Side-chain replacements in a nanobody against a DUF2267 domain-containing protein

The target is a DUF2267 domain-containing protein from Alphaproteobacteria.

Target sequence: MTVPMDYLYASRDFRRFLGSVKERAMLATNNQSYAVTRAVLHVFRSHLALRDVLVFAEILPPLLRVTFLEGLGAEHKPIAFPDRQTLLEEVKAVREPHNIAPDSAIDDVAEILRAEIGEATLRRVLGRMPQDAQAYWLAS

Starting nanobody, numbered sequentially rather than by an antibody scheme: QLQLVESGGGLVQAGGSMRLSCAASGSLPFPIWGWHRQAPGKQRELVAAIVATVTIYDDSVKGRFTISRDNTKNTVYLQMNSLKVEDTAVYYCARHDIVDTGETYWGQGTQVTVSS

Folding the sequences together gives this model.
């Protein structure tokens, strides 16, 4: 088992992702970037059936996957996707230390995620989900 | 700076059990903890890790050791059962600042000695 090396690579990739989000969203700190990223992921999750949550998690890099799944429990009860403005309000309302999500937060995280995992992979997985799930991550 | 304090080590007979604890002086946003050990003349090696809810074990301890955490107490635990002489080592807890610095904070270590 080579857990330490896999862990080191995952940590470096995760910080690179957070750094890219920080730069794109014009945030001051990595802690702010983490809080915004987590909020965008958790708002998305709150509108997916459990099956789709698990399917989406499979394509995420390891520490984004852990972030996406954190706090998921048997009581998961998704609410249908609202409009984009409401989704942004939900992101801003996530009560985490350092969550100062800009108006562009969903778009900013989505751009970095598309670069990280590839638009083709995202389209394939999201294509099996409701149209509003696709619109969350994919440029129109 | 984050400080880590281990407790619970000591002398135990083979086949026995022991629980290690490690309390952190503060919290970090991503809950990643590890237990490592270093036997005399050997390199420090990972024993167990917990990444949020995912647990990882070295093959030599799988099924005998259990890592767990309590976020409200900023504490990580290692329950060690069916102890073997080969488990004798100094055990260190680790807390990783994966979000900000990428640095790992280490405790001072606690000796675990398993007698035959």
């Amino acid at each position: 088992m080579t857990v330490p090396m896999d862990y080191l690579y995952a940590s470096r990739d995760f910080r690179r992702f957070l750094g890219s989000v920080k730069e794109r969203a014009m945030l001051a700190t990595n802690n702010q970037s983490y809080a915004v990223t987590r909020a965008v992921l958790h708002v998305f999750r709150s509108h997916l059936a459990l099956r789709d949550v698990l399917v989406f998690a499979e394509i995420l890099p390891p520490l984004l996957r852990v972030t996406f799944l954190e706090g998921l429990g048997a009581e998961h009860k998704p609410i249908a996707f609202p409009d984009r403005q409401t989704l942004l309000e939900e992101v801003k309302a996530v009560r985490e230390p350092h969550n100062i999500a800009p108006d562009s937060a969903i778009d900013d995280v989505a751009e970095i995620l598309r670069a990280e995992i590839g638009e083709a992979t995202l389209r394939r997985v999201l294509g099996r989900m409701p149209q509003d799930a696709q619109a969350y991550w994919l440029a129109s | 700076q984050l400080q880590l304090v281990e407790s619970g080590g000591g002398l135990v007979q083979a086949g026995g059990s022991m629980r290690l604890s490690c309390a952190a002086s503060g919290s970090l946003p991503f809950p990643i903890w590890g237990w490592h050990r270093q036997a005399p003349g050997k390199q420090r090696e990972l024993v167990a890790a917990i990444v949020a809810t995912v647990t990882i074990y070295d093959d030599s301890v799988k099924g005998r050791f259990t890592i767990s955490r309590d976020n409200t107490k900023n504490t990580v635990y290692l329950q060690m059962n069916s102890l073997k002489v080969e488990d004798t080592a100094v055990y260190y807890c680790a807390r990783h600042d994966i979000v900000d610095t990428g640095e790992t904070y280490w405790g001072q270590g606690t000796q675990v000695t398993v007698s035959s």

Every structure described here, and every gain, loss or tie in binding, is computed rather than measured.

The first variant changes Asp100 to Asn in CDR3 of the nanobody. In the starting design, which serves as the reference until a variant surpasses it, Asp100 makes a backbone hydrogen bond with target Asn30. In predicted binding, the comparison is roughly a tie. Asn100 hydrogen bonds to target Asn31 instead, while binder Val99 loses its contact with that residue, so the gain and losses may cancel. The reference is unchanged.

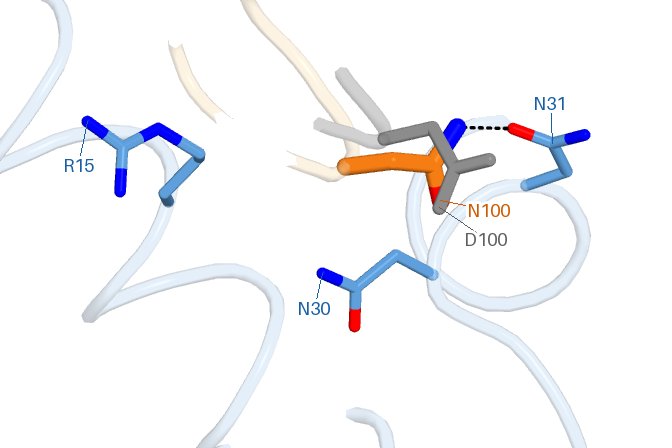
Asp100 to Asn, with the old side chain in gray, the new one in orange, and target Arg15, Asn30 and Asn31 in blue. These views use one predicted model apiece and draw its polar contacts as dashes; the text follows the consensus of the predictions, so the two can differ.

In CDR2, the replacement Ile56 to Val shortens a side chain that rests against target Val3. This variant is predicted to bind about as well as the reference. Val56 touches target Pro4 instead, and other contacts come and go: binder Ile98 gains a backbone hydrogen bond with target Arg15, for example, while binder His96 loses its hydrogen bond to target Ser11. The exchanges appear to balance, and Ile56 stays.

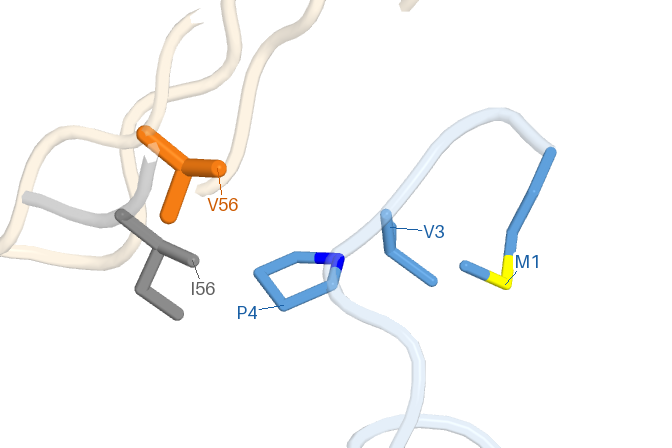
Ile56 to Val, with target Met1, Val3 and Pro4.

Gly102 to Trp places the largest side chain at a CDR3 position that only grazes target Arg15. The variant's computed binding is judged worse than that of the reference. The nanobody cannot be placed reliably on the target, so there are no new contacts to interpret. The loop may need the small size or backbone freedom of glycine, which is retained.

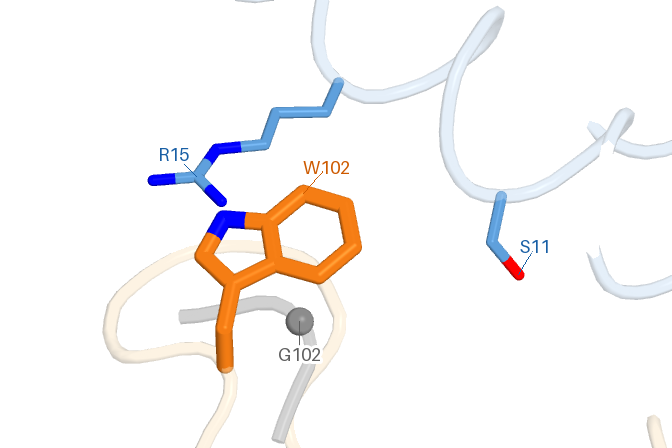
Gly102 to Trp, with target Ser11 and Arg15.

Asp100 to Lys reverses the charge of the CDR3 residue that shares a backbone hydrogen bond with target Asn30. The modelled complex appears less stable than the reference, and its geometry is uncertain. A long, positively charged side chain may be poorly suited to a spot near target Arg15. The replacement is set aside.

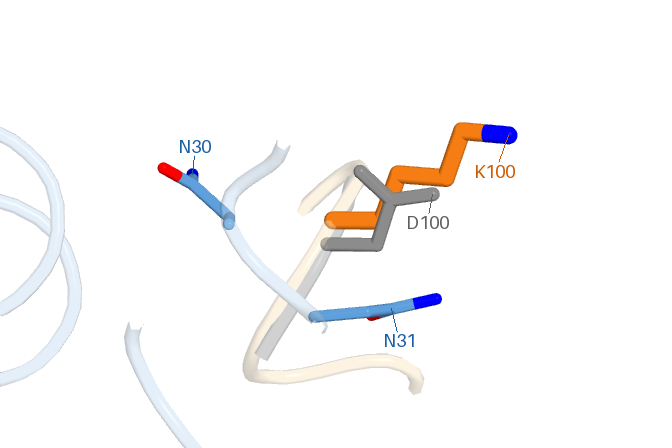
Asp100 to Lys, with target Asn30 and Asn31.

Val99 to Thr alters a CDR3 residue that nestles among target Leu18, Asn30, Asn31 and Tyr34 and makes a backbone hydrogen bond with Asn30. The predicted association seems to deteriorate, and no dependable arrangement emerges. Threonine has nearly the shape of valine but exchanges a methyl group for a hydroxyl, so the likely cost is burying a polar group against the target's leucine and tyrosine. Val99 remains.

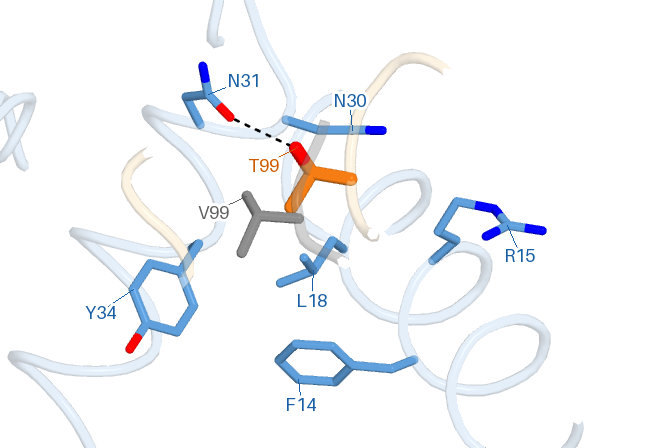
Val99 to Thr, with target Phe14, Arg15, Leu18, Asn30, Asn31 and Tyr34.

Ile98 to Leu moves the branch point of a CDR3 side chain that lies against target Ser11, Phe14 and Leu63, all in helices. The replacement is expected to reduce affinity. The resulting model is too uncertain to show why, but since the two residues are isomers, shape is a more plausible cause than hydrophobicity. Leucine is not adopted.

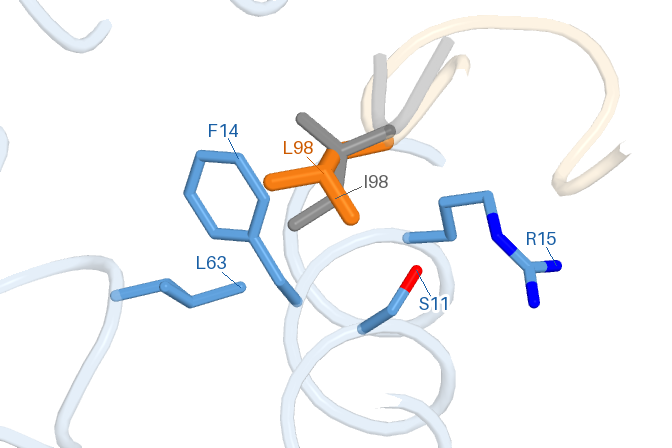
Ile98 to Leu, with target Ser11, Phe14, Arg15 and Leu63.

In CDR1, Phe30 to Tyr adds a hydroxyl to a ring that contacts target Phe14, Tyr34 and Val66. In predicted binding, the advantage goes to the reference, which is kept. The variant has no well-defined position on the target. A reasonable inference is that this largely nonpolar patch has little room for a longer side chain with a polar tip.

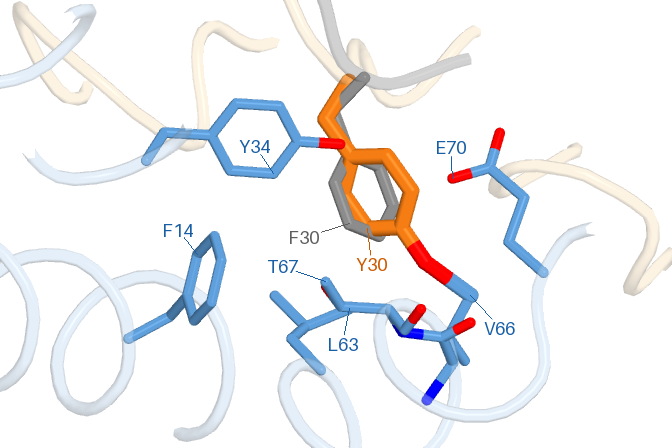
Phe30 to Tyr, with target Phe14, Tyr34, Leu63, Val66, Thr67 and Glu70.

Ile98 to Val removes one carbon from the CDR3 side chain that meets target Ser11, Phe14 and Leu63. This variant is predicted to outperform the reference in binding. Val98 keeps Ser11 and Phe14 as partners and adds a backbone hydrogen bond with target Arg15. Binder Phe30 takes over the contact with target Leu63, while binder Val51 parts from target Val66. Unlike leucine, valine preserves the branch next to the backbone, and its smaller size may let the loop settle closer to the helix. The variant becomes the reference.

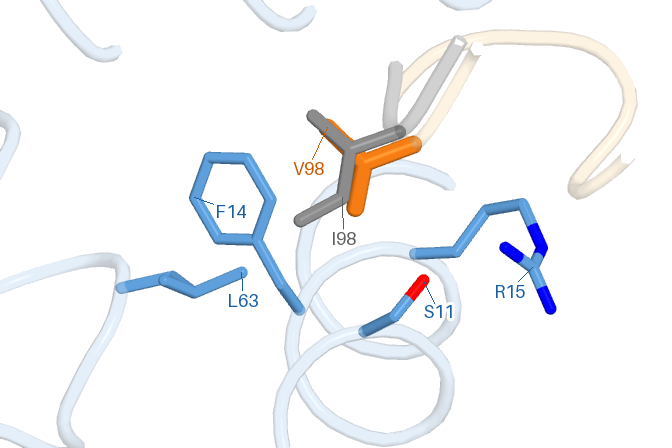
Ile98 to Val, with target Ser11, Phe14, Arg15 and Leu63.

Asp100 to Asn is now made alongside Val98, in a reference where Asp100 only brushes target Arg15, Asn30 and Asn31. The variant's computed binding is judged better. As before, Asn100 hydrogen bonds to target Asn31, and binder Val99 loses its contact there. This time, however, the aspartate has no hydrogen bond to give up, which may explain why a previously neutral replacement now helps. The reference carries Val98 and Asn100 from here.

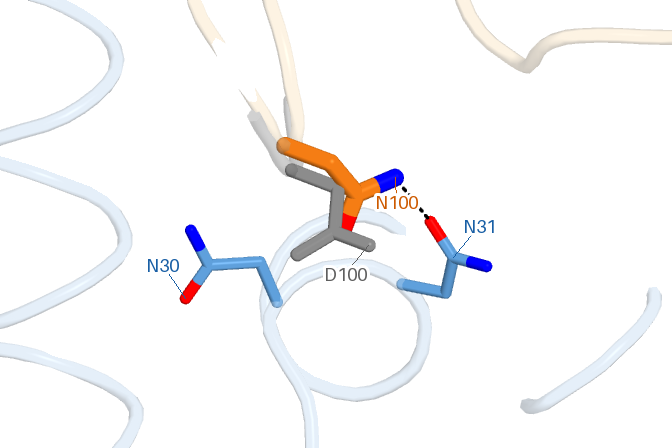
Asp100 to Asn, with target Asn30 and Asn31.

Gly102 to Trp is applied to this new reference, in which the glycine still lies at the fringe of target Arg15. The modelled complex appears far less stable. Trp102 does lean on Arg15, but the hydrogen bonds from binder His96 to target Ser11 and from binder Val98 to target Arg15 both disappear. The bulky ring probably makes its own contact at the expense of the loop's fit, and the variant is dropped.

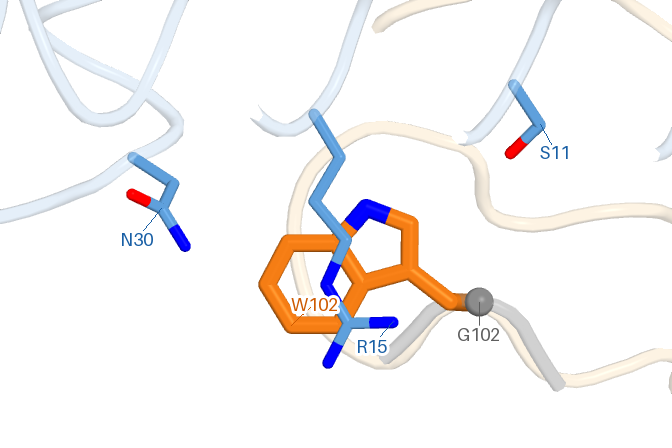
Gly102 to Trp, with target Ser11, Arg15 and Asn30.

Asn100 to Phe puts an aromatic ring in place of the amide that hydrogen bonds to target Asn31. The replacement is expected to reduce affinity sharply. Phe100 lies against Asn31 and makes a backbone hydrogen bond with target Arg15, but the bond to Asn31 is gone, and binder Pro29 loses touch with target Tyr34. This polar part of the target seems to suit a compact polar residue, so Asn100 is kept.

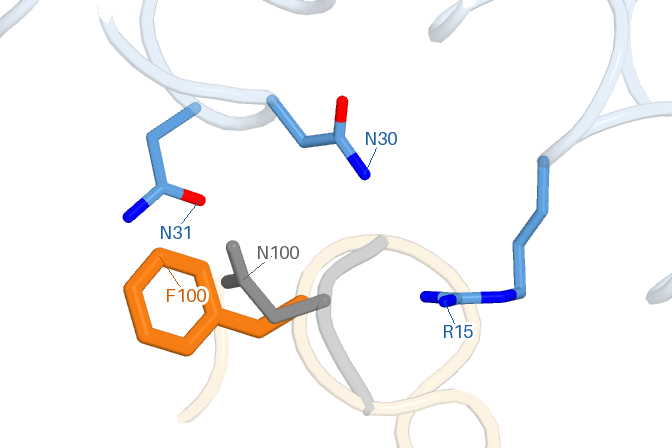
Asn100 to Phe, with target Arg15, Asn30 and Asn31.

Gly102 to Gln introduces a flexible polar side chain where the binder scarcely reaches target Arg15. The predicted association seems to deteriorate severely, leaving no trustworthy picture of the complex. Because glutamine and tryptophan both do poorly despite their different chemistry, the loss of glycine itself is a likely cause. The reference stands.

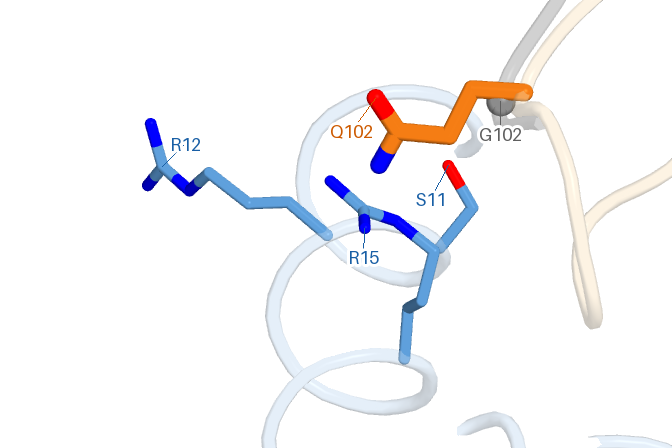
Gly102 to Gln, with target Ser11, Arg12 and Arg15.

Phe30 to Leu substitutes a smaller aliphatic group for the CDR1 ring, which now touches target Phe14, Tyr34, Leu63 and Val66. In predicted binding, a large advantage goes to the variant. Leu30 keeps only Phe14 and Tyr34 as partners, but binder Val51 and Val98 both come into contact with target Leu63. Taken with the tyrosine result, this suggests that less bulk at position 30 lets the neighboring loops close in on the target. The variant becomes the reference.

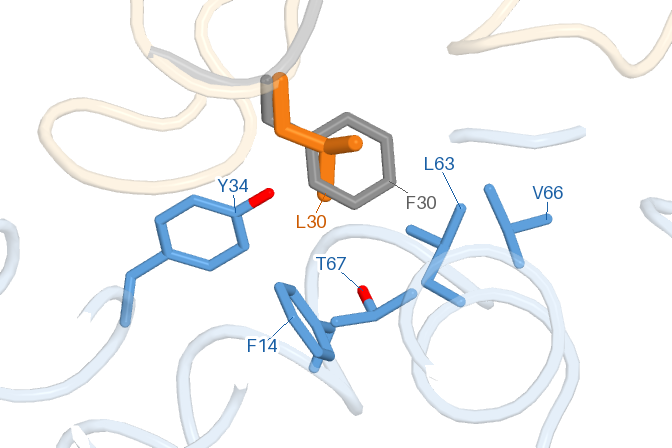
Phe30 to Leu, with target Phe14, Tyr34, Leu63, Val66 and Thr67.

Val98 to Ile restores the original CDR3 residue in the presence of Leu30 and Asn100. The valine touches target Ser11, Phe14 and Leu63 and has a backbone hydrogen bond with target Arg15. The variant is predicted to underperform the reference in binding. Ile98 makes all the same contacts, so they do not explain the difference, although it agrees with the earlier preference for valine. Val98 stays.

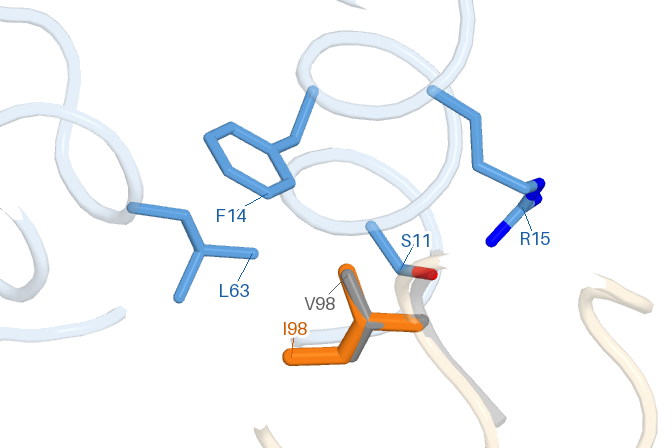
Val98 to Ile, with target Ser11, Phe14, Arg15 and Leu63.

In CDR2, Val51 to Gln puts a longer, polar side chain in place of one that sits against target Leu63 and Val66. The variant's computed binding is judged far worse. Gln51 reaches Val66 but no longer Leu63, and the nanobody shifts, so that binder Leu30 meets target Val66 while binder Val98 loses contact with target Ser11. The amide is probably a poor match for this hydrophobic surface. Val51 is retained.

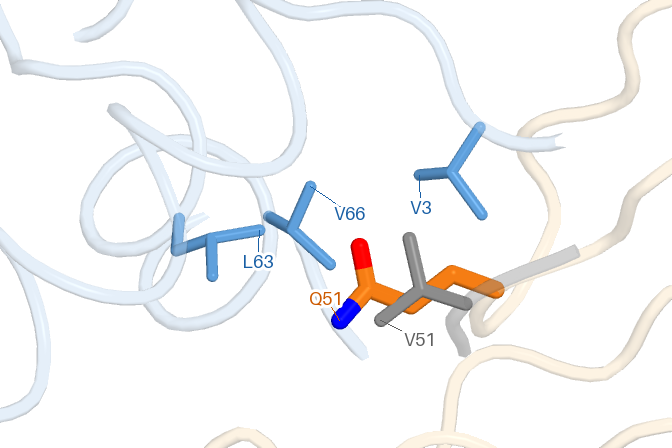
Val51 to Gln, with target Val3, Leu63 and Val66.

The best design of the series combines Phe30 to Leu, Ile98 to Val and Asp100 to Asn. It is predicted to bind far better than the starting nanobody, and its interface is modelled with confidence.

Final sequence: QLQLVESGGGLVQAGGSMRLSCAASGSLPLPIWGWHRQAPGKQRELVAAIVATVTIYDDSVKGRFTISRDNTKNTVYLQMNSLKVEDTAVYYCARHDVVNTGETYWGQGTQVTVSS

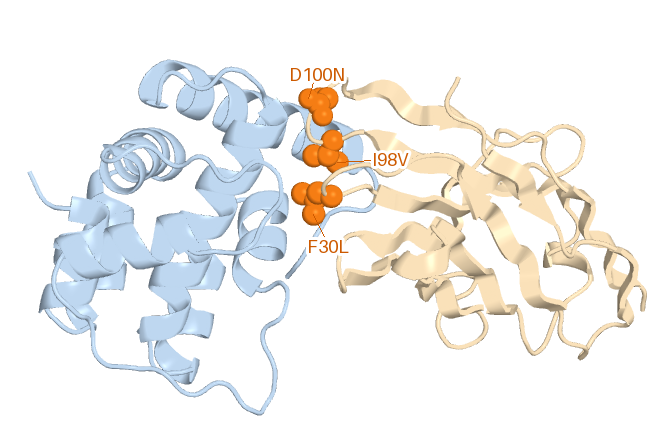
The whole final complex, with the target in pale blue, the binder in pale orange, and the side chains that differ from the start as orange spheres.

Against this target, the predictions favor compact aliphatic side chains on the helical surface formed by target Phe14, Leu18, Tyr34, Leu63 and Val66. Binder Leu30, Val51, Val98 and Val99 cover this surface, assisted by Pro29. CDR3 adds hydrogen bonds from His96 to target Ser11 and from Asn100 to target Asn31, along with backbone bonds linking Val98 and Val99 to target Arg15 and Asn30, respectively. A small neutral amide is preferred at binder position 100 once Val98 is present, and glycine at 102, while position 56 accepts either isoleucine or valine. In the binder, the predictions disfavor aromatic rings at 30, side chains larger than valine at 98, polar groups at 51 and 99, lysine or phenylalanine at 100, and added bulk at 102.